# Reading a Cystatin Surface, One Mutant at a Time

Look first at a tryptophan. It is the only one in our target, a cystatin domain-containing protein from peanut (Arachis hypogaea), and it sits in a loop beside a broad, mostly greasy sheet. Cystatins are best known as inhibitors of cysteine proteases. Everything I show you, structures and outcomes alike, is computed; no assay stands behind it.

Target sequence: MATPSTEIIGGWNVIKDLSSPTVTEVAIFAIEKGSTDLKLERVLHGQSQVVSGFQYLLVLSATTGNESNKYLAIVLQPANKESELIFFAPYLI

Our binder is a small helical protein of 89 residues.

Starting binder sequence: DKEIKKEIAKVLKKKLKKTKNKKIKKAIKAAIAALENKEFEKKAKKILKKKAKKENDKKVKRYVILFIIILENENPFIKHAFLKYLAAQ

Folding the sequences together gives this model.
Amino acid sequence: MATPSTEIIGGWNVIKDLSSPTVTEVAIFAIEKGSTDLKLERVLHGQSQVVSGFQYLLVLSATTGNESNKYLAIVLQPANKESELIFFAPYLI
Amino acid sequence: DKEIKKEIAKVLKKKLKKTKNKKIKKAIKAAIAALENKEFEKKAKKILKKKAKKENDKKVKRYVILFIIILENENPFIKHAFLKYLAAQ
Repeated sequence: MATPSTEIIGGWNVIKDLSSPTVTEVAIFAIEKGSTDLKLERVLHGQSQVVSGFQYLLVLSATTGNESNKYLAIVLQPANKESELIFFAPYLI
Repeated sequence: DKEIKKEIAKVLKKKLKKTKNKKIKKAIKAAIAALENKEFEKKAKKILKKKAKKENDKKVKRYVILFIIILENENPFIKHAFLKYLAAQ
């Protein structure tokens, strides 16, 4: 598990502070919109892009009961509009 | 990286044959062209970004945005996750 660097990956910025309130709120939003029974455990990786607002790509760990699995989420957070879950699926890597 | 792009293009070609929605078909064609030829990547991204901006159909918009991210994000683990997702549909 490599520590995310400050380098840009295809126009995306790697998020350095994965536990920030902002990232945590986006991750919780993704879990709540993308599942019915998952609880966020931790953000494992994240990237953001400025697009008249923000777009986030997050690798999350989340639990259902005692089972912990990984998920990939993409959240669009437009300026002055509600966030939209674009993509949510098991992260099988 | 060349191998994962090639595999994603293969899956997208299969989806192209099964997809009926004209807007999604156009997005898939642009994504395939960009994956198979670096020279088309910048133009395809520009076209897809314009489509995403004006698209009102949530399903179409989600696919268009997904394809933009596949083209922009160079992280091989993220590309692999997208490949597995696309192949499972």

The tryptophan is the target's Trp12. Around it lie strand residues such as the target's Leu57, Leu72, Ile74, Glu84, Ile86 and Phe87, and at the edge a loop, Tyr91 to Ile93. The binder covers this site with helix 4, helix 5 and the loop between them. Each mutant is built on the best design so far, which I call the reference. Before each explanation, try guessing the outcome.

## 1. Ile78Met

The first mutation is Ile78Met, in helix 5 of the binder. The modelled interaction gets weaker, so the reference stays as it is. In the reference, Ile78 packs against the target's Leu57. The mutant has no reliable predicted placement, so its new contacts can't be read. Methionine is longer and more flexible than isoleucine, and may fill this spot less neatly.

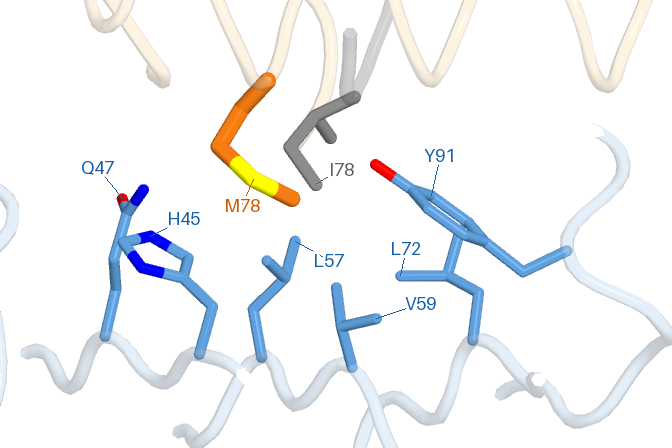
Ile78Met in close-up, with the old side chain in gray, the new one in orange and target residues, including Leu57 and Leu72, in blue. Throughout, dashed lines are the polar contacts of just the one model drawn; the text follows the consensus of the predictions, so the two can differ.

## 2. Glu74Phe/Ile78Tyr/His80Ile

Here three mutations arrive together: Glu74Phe in the loop, and Ile78Tyr and His80Ile in helix 5. Again the predicted interaction weakens, and the reference holds. Before the change, Glu74 only grazes the target's Ile9, Ile78 packs on Leu57, and His80 rests against Ile93. The mutant's pose is too uncertain to show what replaces them. Tyrosine is much bulkier than isoleucine, which may hurt at 78, but the three effects can't be separated.

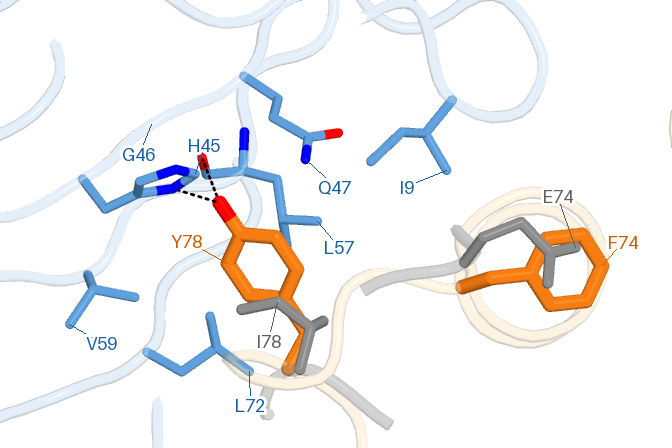
Ile78Tyr and Glu74Phe in close-up, near the target's Ile9, Leu57 and Val59.

## 3. Asn73Pro/Ile78Glu/Tyr85Ala

Next come Asn73Pro in the loop, with Ile78Glu and Tyr85Ala in helix 5. This time the modelled interaction gets much weaker, and nothing is carried forward. The reference has a hydrogen bond from Asn73 to the target's Gln47, Ile78 on Leu57, and Tyr85 packed over Phe87 and Ala89. No dependable pose emerges for the mutant. A charged glutamate facing greasy Leu57 is one plausible problem, though the other two changes may matter as much.

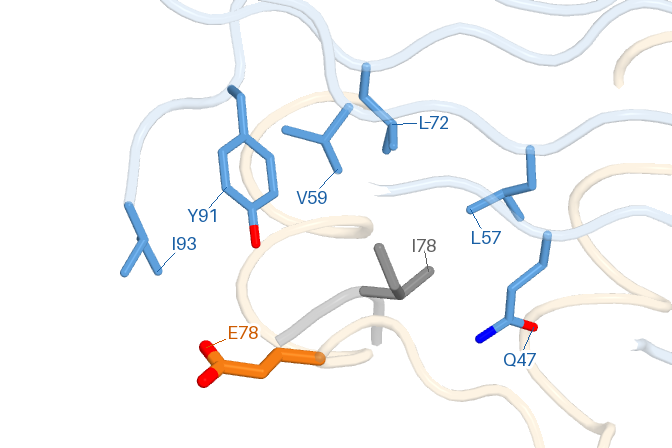
Ile78Glu in close-up, with the target's Leu57, Val59 and Leu72 among the residues drawn.

## 4. Phe77Gln

A single mutation now, at the start of helix 5: Phe77Gln. The modelled interaction gets stronger, and Gln77 joins the reference. Phe77 packs on the target's Ile93, whereas Gln77 only brushes Tyr91 and Ile93. Elsewhere, the binder's Lys61 gains a salt bridge with the target's Glu84, and Ala81 now packs on Ile93. Perhaps a polar side chain suits a position with such light contact; the gains elsewhere may also contribute.

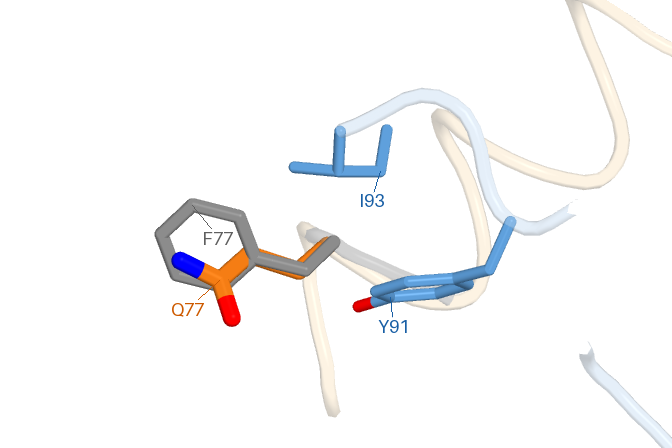
Phe77Gln in close-up, beside the target's Tyr91 and Ile93.

## 5. Lys49Tyr/Gln77Ile/Phe82Asn

This mutant combines Lys49Tyr in helix 3 with Gln77Ile and Phe82Asn in helix 5. It fares far worse in the prediction, and the reference is unchanged. There, Lys49 lightly touches the target's Gly10, Gln77 skims Tyr91 and Ile93, and Phe82 is buried against Leu72, Ile74 and Phe87. The mutant's own contacts can't be trusted. Polar asparagine looks poorly matched to those three greasy neighbors, but the mutations aren't tested apart.

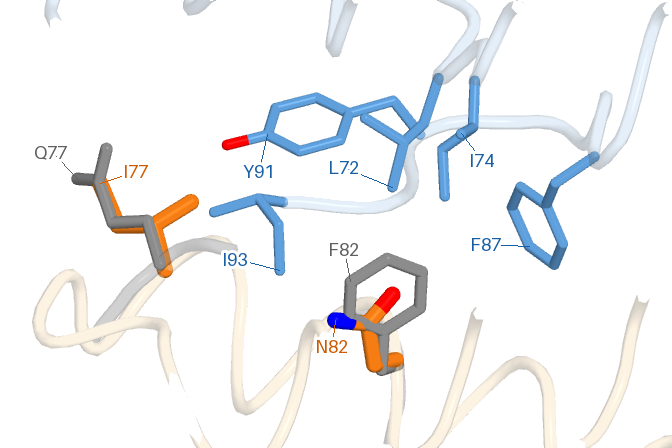
Phe82Asn and Gln77Ile, with the mutant laid onto the earlier design's pose, near the target's Leu72, Ile74 and Phe87.

## 6. Lys53Arg/Glu72Asp/Tyr85Lys

Three more: Lys53Arg in helix 3, Glu72Asp in helix 4 and Tyr85Lys in helix 5. The modelled interaction weakens greatly, and all three are dropped. In the reference, Lys53 makes slight contact with the target's Ser52, Glu72 hydrogen-bonds to Trp12 and Gln49, and Tyr85 packs on Phe87 and Ala89. The new arrangement is unresolved. Lysine brings charge and loses the aromatic ring at 85, a likely handicap, while the shorter aspartate may also cost something.

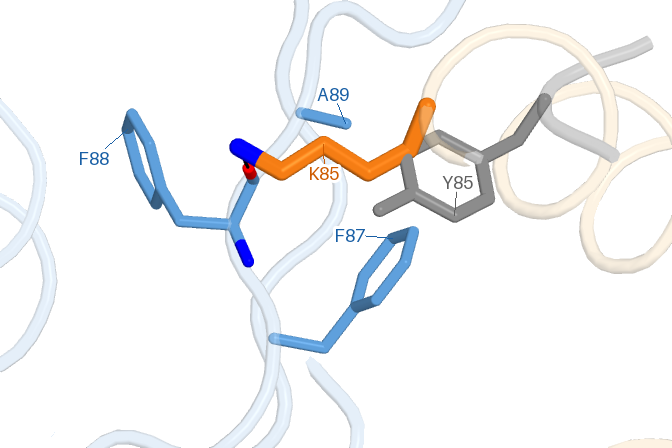
Tyr85Lys in close-up, with the target's Phe87, Phe88 and Ala89.

## 7. Phe82Tyr

Now a small change, alone: Phe82Tyr in helix 5, which adds one hydroxyl group. The predicted effect is anything but small: the interaction gets much weaker, and Phe82 remains. It packs on the target's Leu72, Ile74 and Phe87, and the mutant offers no settled pose to compare. The likeliest reading is that a polar hydroxyl is unwelcome among these greasy side chains.

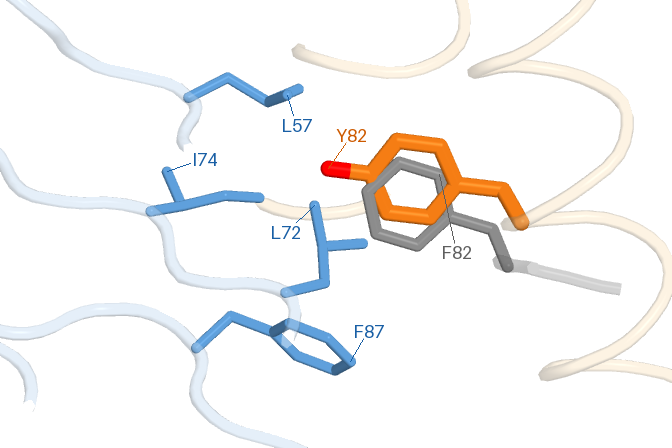
Phe82Tyr in close-up, among the target's Leu57, Leu72, Ile74 and Phe87.

## 8. Phe82Leu

Same position, different idea: Phe82Leu. The modelled interaction gets stronger, and Leu82 enters the reference. It keeps the packing on the target's Leu72 and Phe87 but gives up Ile74. Around it, the binder's Ile69 gains contact with Leu57, Glu74 with Ile9 and Ile78 with Tyr91, while Ala81 leaves Ile93. Leucine is smaller yet still greasy, which may let the neighboring residues settle closer.

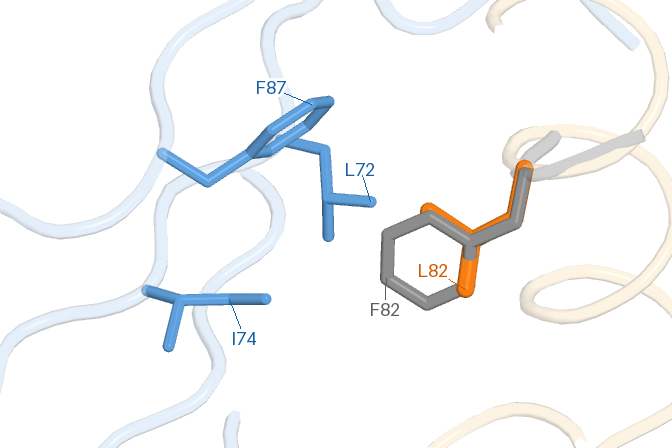
Phe82Leu in close-up, with the target's Leu72, Ile74 and Phe87.

## 9. Asn37Asp/Arg62Lys/Ala81Ser

This mutant carries Asn37Asp in a loop, Arg62Lys in helix 4 and Ala81Ser in helix 5. Its modelled interaction is stronger, so all three mutations move into the reference. Residue 37 has no steady contact with the target before or after. Arg62 packs on Ile86 and Phe87; Lys62 keeps only Phe87. Ala81 packs on Tyr91, and Ser81 does too, while its side chain adds a hydrogen bond to the backbone of the target's Leu92. Glu74 loses its contact with Ile9. Serine's hydroxyl may be what helps, but the trio is not split.

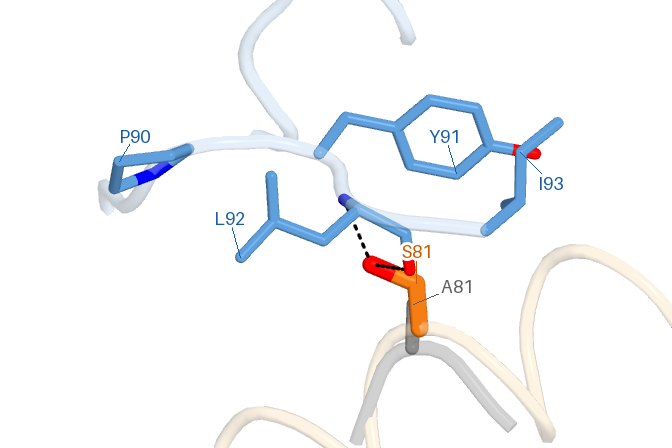
Ala81Ser in close-up, against the target's Pro90, Tyr91, Leu92 and Ile93.

## 10. Glu72Gln/Leu82Phe/Tyr85Pro

Here are Glu72Gln in helix 4, and Leu82Phe and Tyr85Pro in helix 5. The predicted interaction becomes far weaker, and the reference stands. In it, Glu72 hydrogen-bonds to the target's Trp12 and Gln49 and also packs on Trp12, Leu82 packs on Leu72 and Phe87, and Tyr85 covers Phe87 and Ala89. What the mutant does instead is unclear. Proline removes the aromatic ring at 85 and tends to disrupt helices, so it is a fair suspect, though not a proven one.

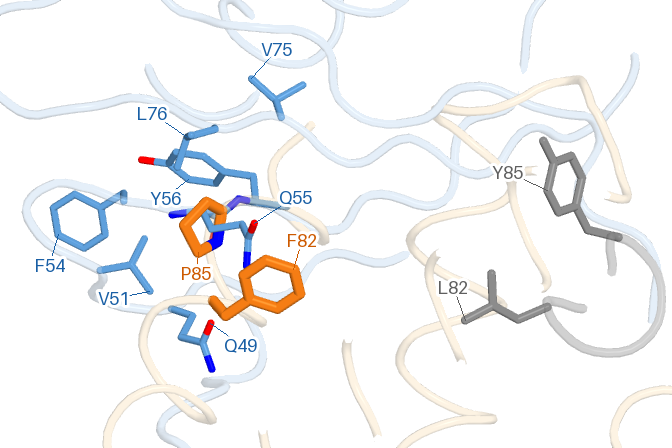
Tyr85Pro and Leu82Phe, with the mutant laid onto the earlier design's pose and target residues including Gln49, Phe54 and Leu76 drawn.

## 11. Lys45Gly/Asn73Asp/Asn75Gln

The next set is Lys45Gly in helix 3, with Asn73Asp and Asn75Gln in the loop. The modelled interaction is essentially unchanged, and the reference is kept. Residue 45 has no steady target contact either way. Asp73 preserves the hydrogen bond to the target's Gln47, and residue 75 goes from grazing His45 and Gln47 to grazing Gln47 alone. Ile65 gains Leu76 as Gln77 loses Ile93. Asparagine and aspartate are similar in size and both polar, which may be why the swap is tolerated.

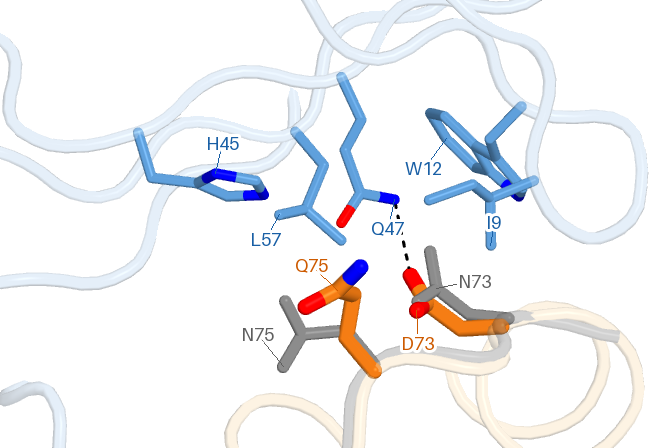
Asn73Asp and Asn75Gln in close-up, with the target's Trp12, His45 and Gln47 among the residues drawn.

## 12. Lys61Tyr

One mutation, in helix 4: Lys61Tyr. The modelled interaction gets much weaker, so Lys61 stays. Lys61 forms a salt bridge with the target's Glu84 and packs on Ile86. Tyr61 still packs on Ile86 and adds Leu76, but the salt bridge is gone. Extra greasy contact apparently does not make up for losing a positive charge opposite Glu84.

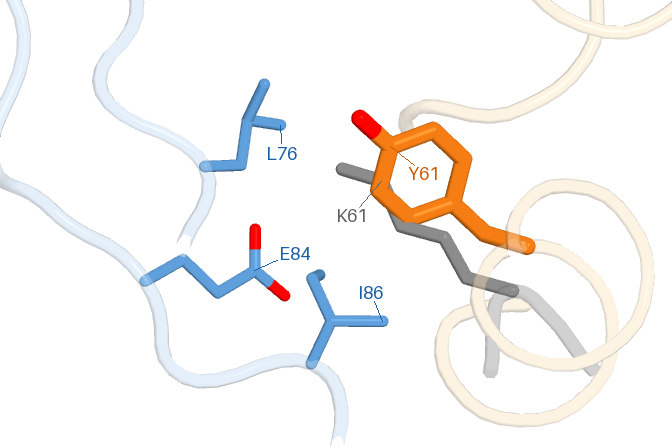
Lys61Tyr in close-up, beside the target's Leu76, Glu84 and Ile86.

## 13. Ile65Arg/His80Thr/Tyr85Trp

Consider Ile65Arg in helix 4, with His80Thr and Tyr85Trp in helix 5. The modelled interaction gets stronger, and all three become part of the reference. Ile65 packs on the target's Ile86; Arg65 keeps that contact and adds a salt bridge with Glu84, while Lys61 lets go of its own. His80 packs on Ile93, but Thr80 merely grazes Leu92. Tyr85 packs on Phe87 and Ala89, and Trp85 holds Phe87 only. Ser81 gains packing on Leu92, Lys62 loses Phe87 and Ile69 loses Leu57. Arginine's positive charge near Glu84 may help, but the gain belongs to the set.

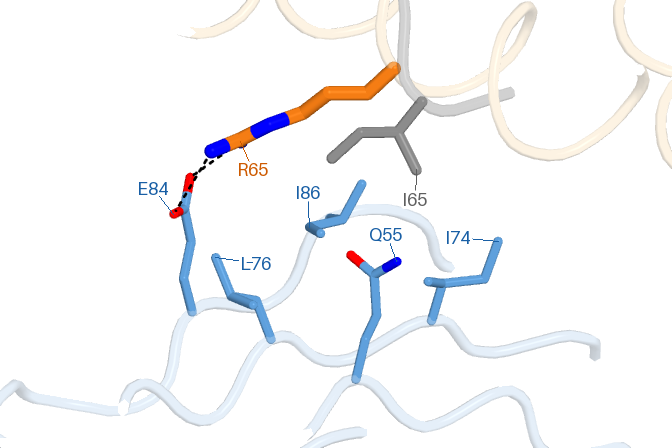
Ile65Arg in close-up, with the target's Leu76, Glu84 and Ile86 among the residues drawn.

## 14. Thr80Leu/Ser81Ile/Lys84Phe

All three mutations here fall in helix 5: Thr80Leu, Ser81Ile and Lys84Phe. The predicted interaction drops sharply, and none is kept. Thr80's light touch on the target's Leu92 disappears. Ser81 packs on Tyr91 and Leu92 and hydrogen-bonds to the backbone of Leu92; Ile81 retains only the Tyr91 packing. Lys84 packs on Leu92 and hydrogen-bonds to the backbone of Ile93, whereas Phe84 has no steady contact. Gln77 gains a hydrogen bond to Tyr91, and Asn73 loses its packing on Trp12. Greasy replacements cannot make the side-chain hydrogen bonds at 81 and 84, a probable part of the loss.

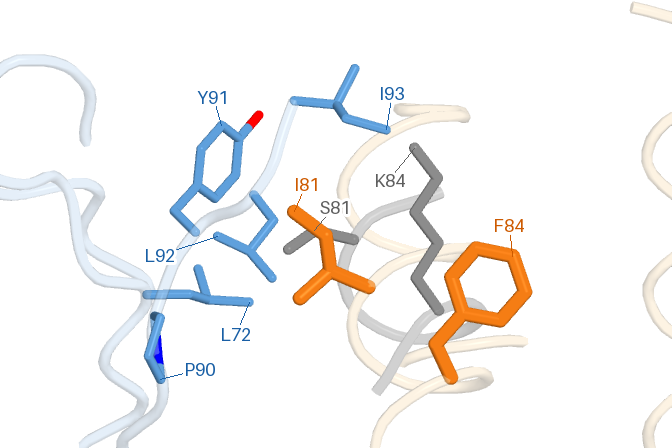
Ser81Ile and Lys84Phe in close-up, along the target's Tyr91, Leu92 and Ile93.

## 15. Asn73Phe/Gln77Val/Leu82Val

This mutant joins Asn73Phe in the loop to Gln77Val and Leu82Val in helix 5. The modelled interaction is far weaker, and the reference stays. There, Asn73 packs on the target's Trp12 and hydrogen-bonds to Gln47, Gln77 packs on Ile93, and Leu82 fills in against Leu72 and Phe87. No trustworthy contacts can be read for the mutant. Phenylalanine cannot offer asparagine's side-chain hydrogen bond, which may hurt, but the blame can't be divided.

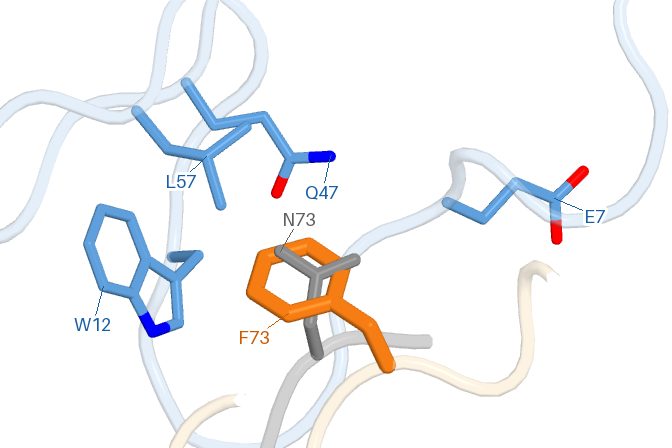
Asn73Phe in close-up, near the target's Glu7, Trp12, Gln47 and Leu57.

## 16. Lys79Leu

Finally, a mutation away from the contact surface: Lys79Leu in helix 5. The modelled interaction gets weaker, and Lys79 is retained. Neither side chain has a steady contact with the target. Elsewhere, the salt bridge to the target's Glu84 passes from Arg65 back to Lys61, Glu72 regains a hydrogen bond to Trp12, and the backbones of Ser81 and the target's Leu92 pair up, while Asn73 loses its packing on Trp12. These mixed shifts don't explain the result.

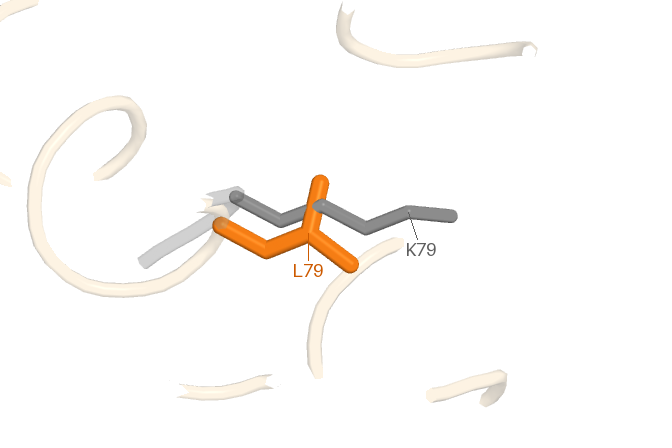
Lys79Leu in close-up, with no target residue near enough to be drawn.

## The design we end with

The best design overall is therefore the mutant from section 13, carrying Ile65Arg/His80Thr/Tyr85Trp on top of the earlier gains: Phe77Gln, Phe82Leu and Asn37Asp/Arg62Lys/Ala81Ser. Its predicted interaction is far stronger than the starting design's.

Final binder sequence: DKEIKKEIAKVLKKKLKKTKNKKIKKAIKAAIAALEDKEFEKKAKKILKKKAKKENDKKVKKYVRLFIIILENENPQIKTSLLKWLAAQ

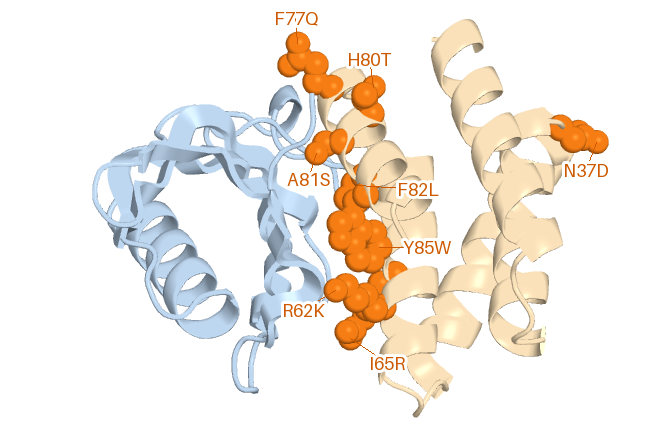
The whole final complex, with the target in pale blue, the binder in pale orange and the side chains that differ from the start shown as orange spheres.

## What this target wants from a binder

The predictions favor a greasy center with polar and charged contacts around it. At 82, facing the target's Leu72 and Phe87, use leucine: it beats phenylalanine, and tyrosine's added hydroxyl is costly. At 78, keep isoleucine against Leu57; methionine alone is worse, and tyrosine and glutamate appear only in losing sets. At 85, an aromatic residue over Phe87 looks best. Tryptophan arrives in a winning set, while alanine, lysine and proline all sit in losing ones.

Near Glu84, provide positive charge. Lys61 should not become tyrosine, and Arg65 is a promising partner. Along the target's Tyr91 to Ile93 edge, glutamine beats phenylalanine at 77, and Ser81 and Lys84 offer hydrogen bonds that greasy replacements lose, though those were tested only in groups. Near Trp12, Gln47 and Gln49, keep Glu72 and a small polar residue at 73, where asparagine and aspartate seem about equal.

Avoid polar groups in the greasy center, and avoid trading hydrogen bonds or salt bridges for grease at its edges. And treat positions without contacts with care: Lys79 touches nothing on the target, yet changing it still weakens the prediction.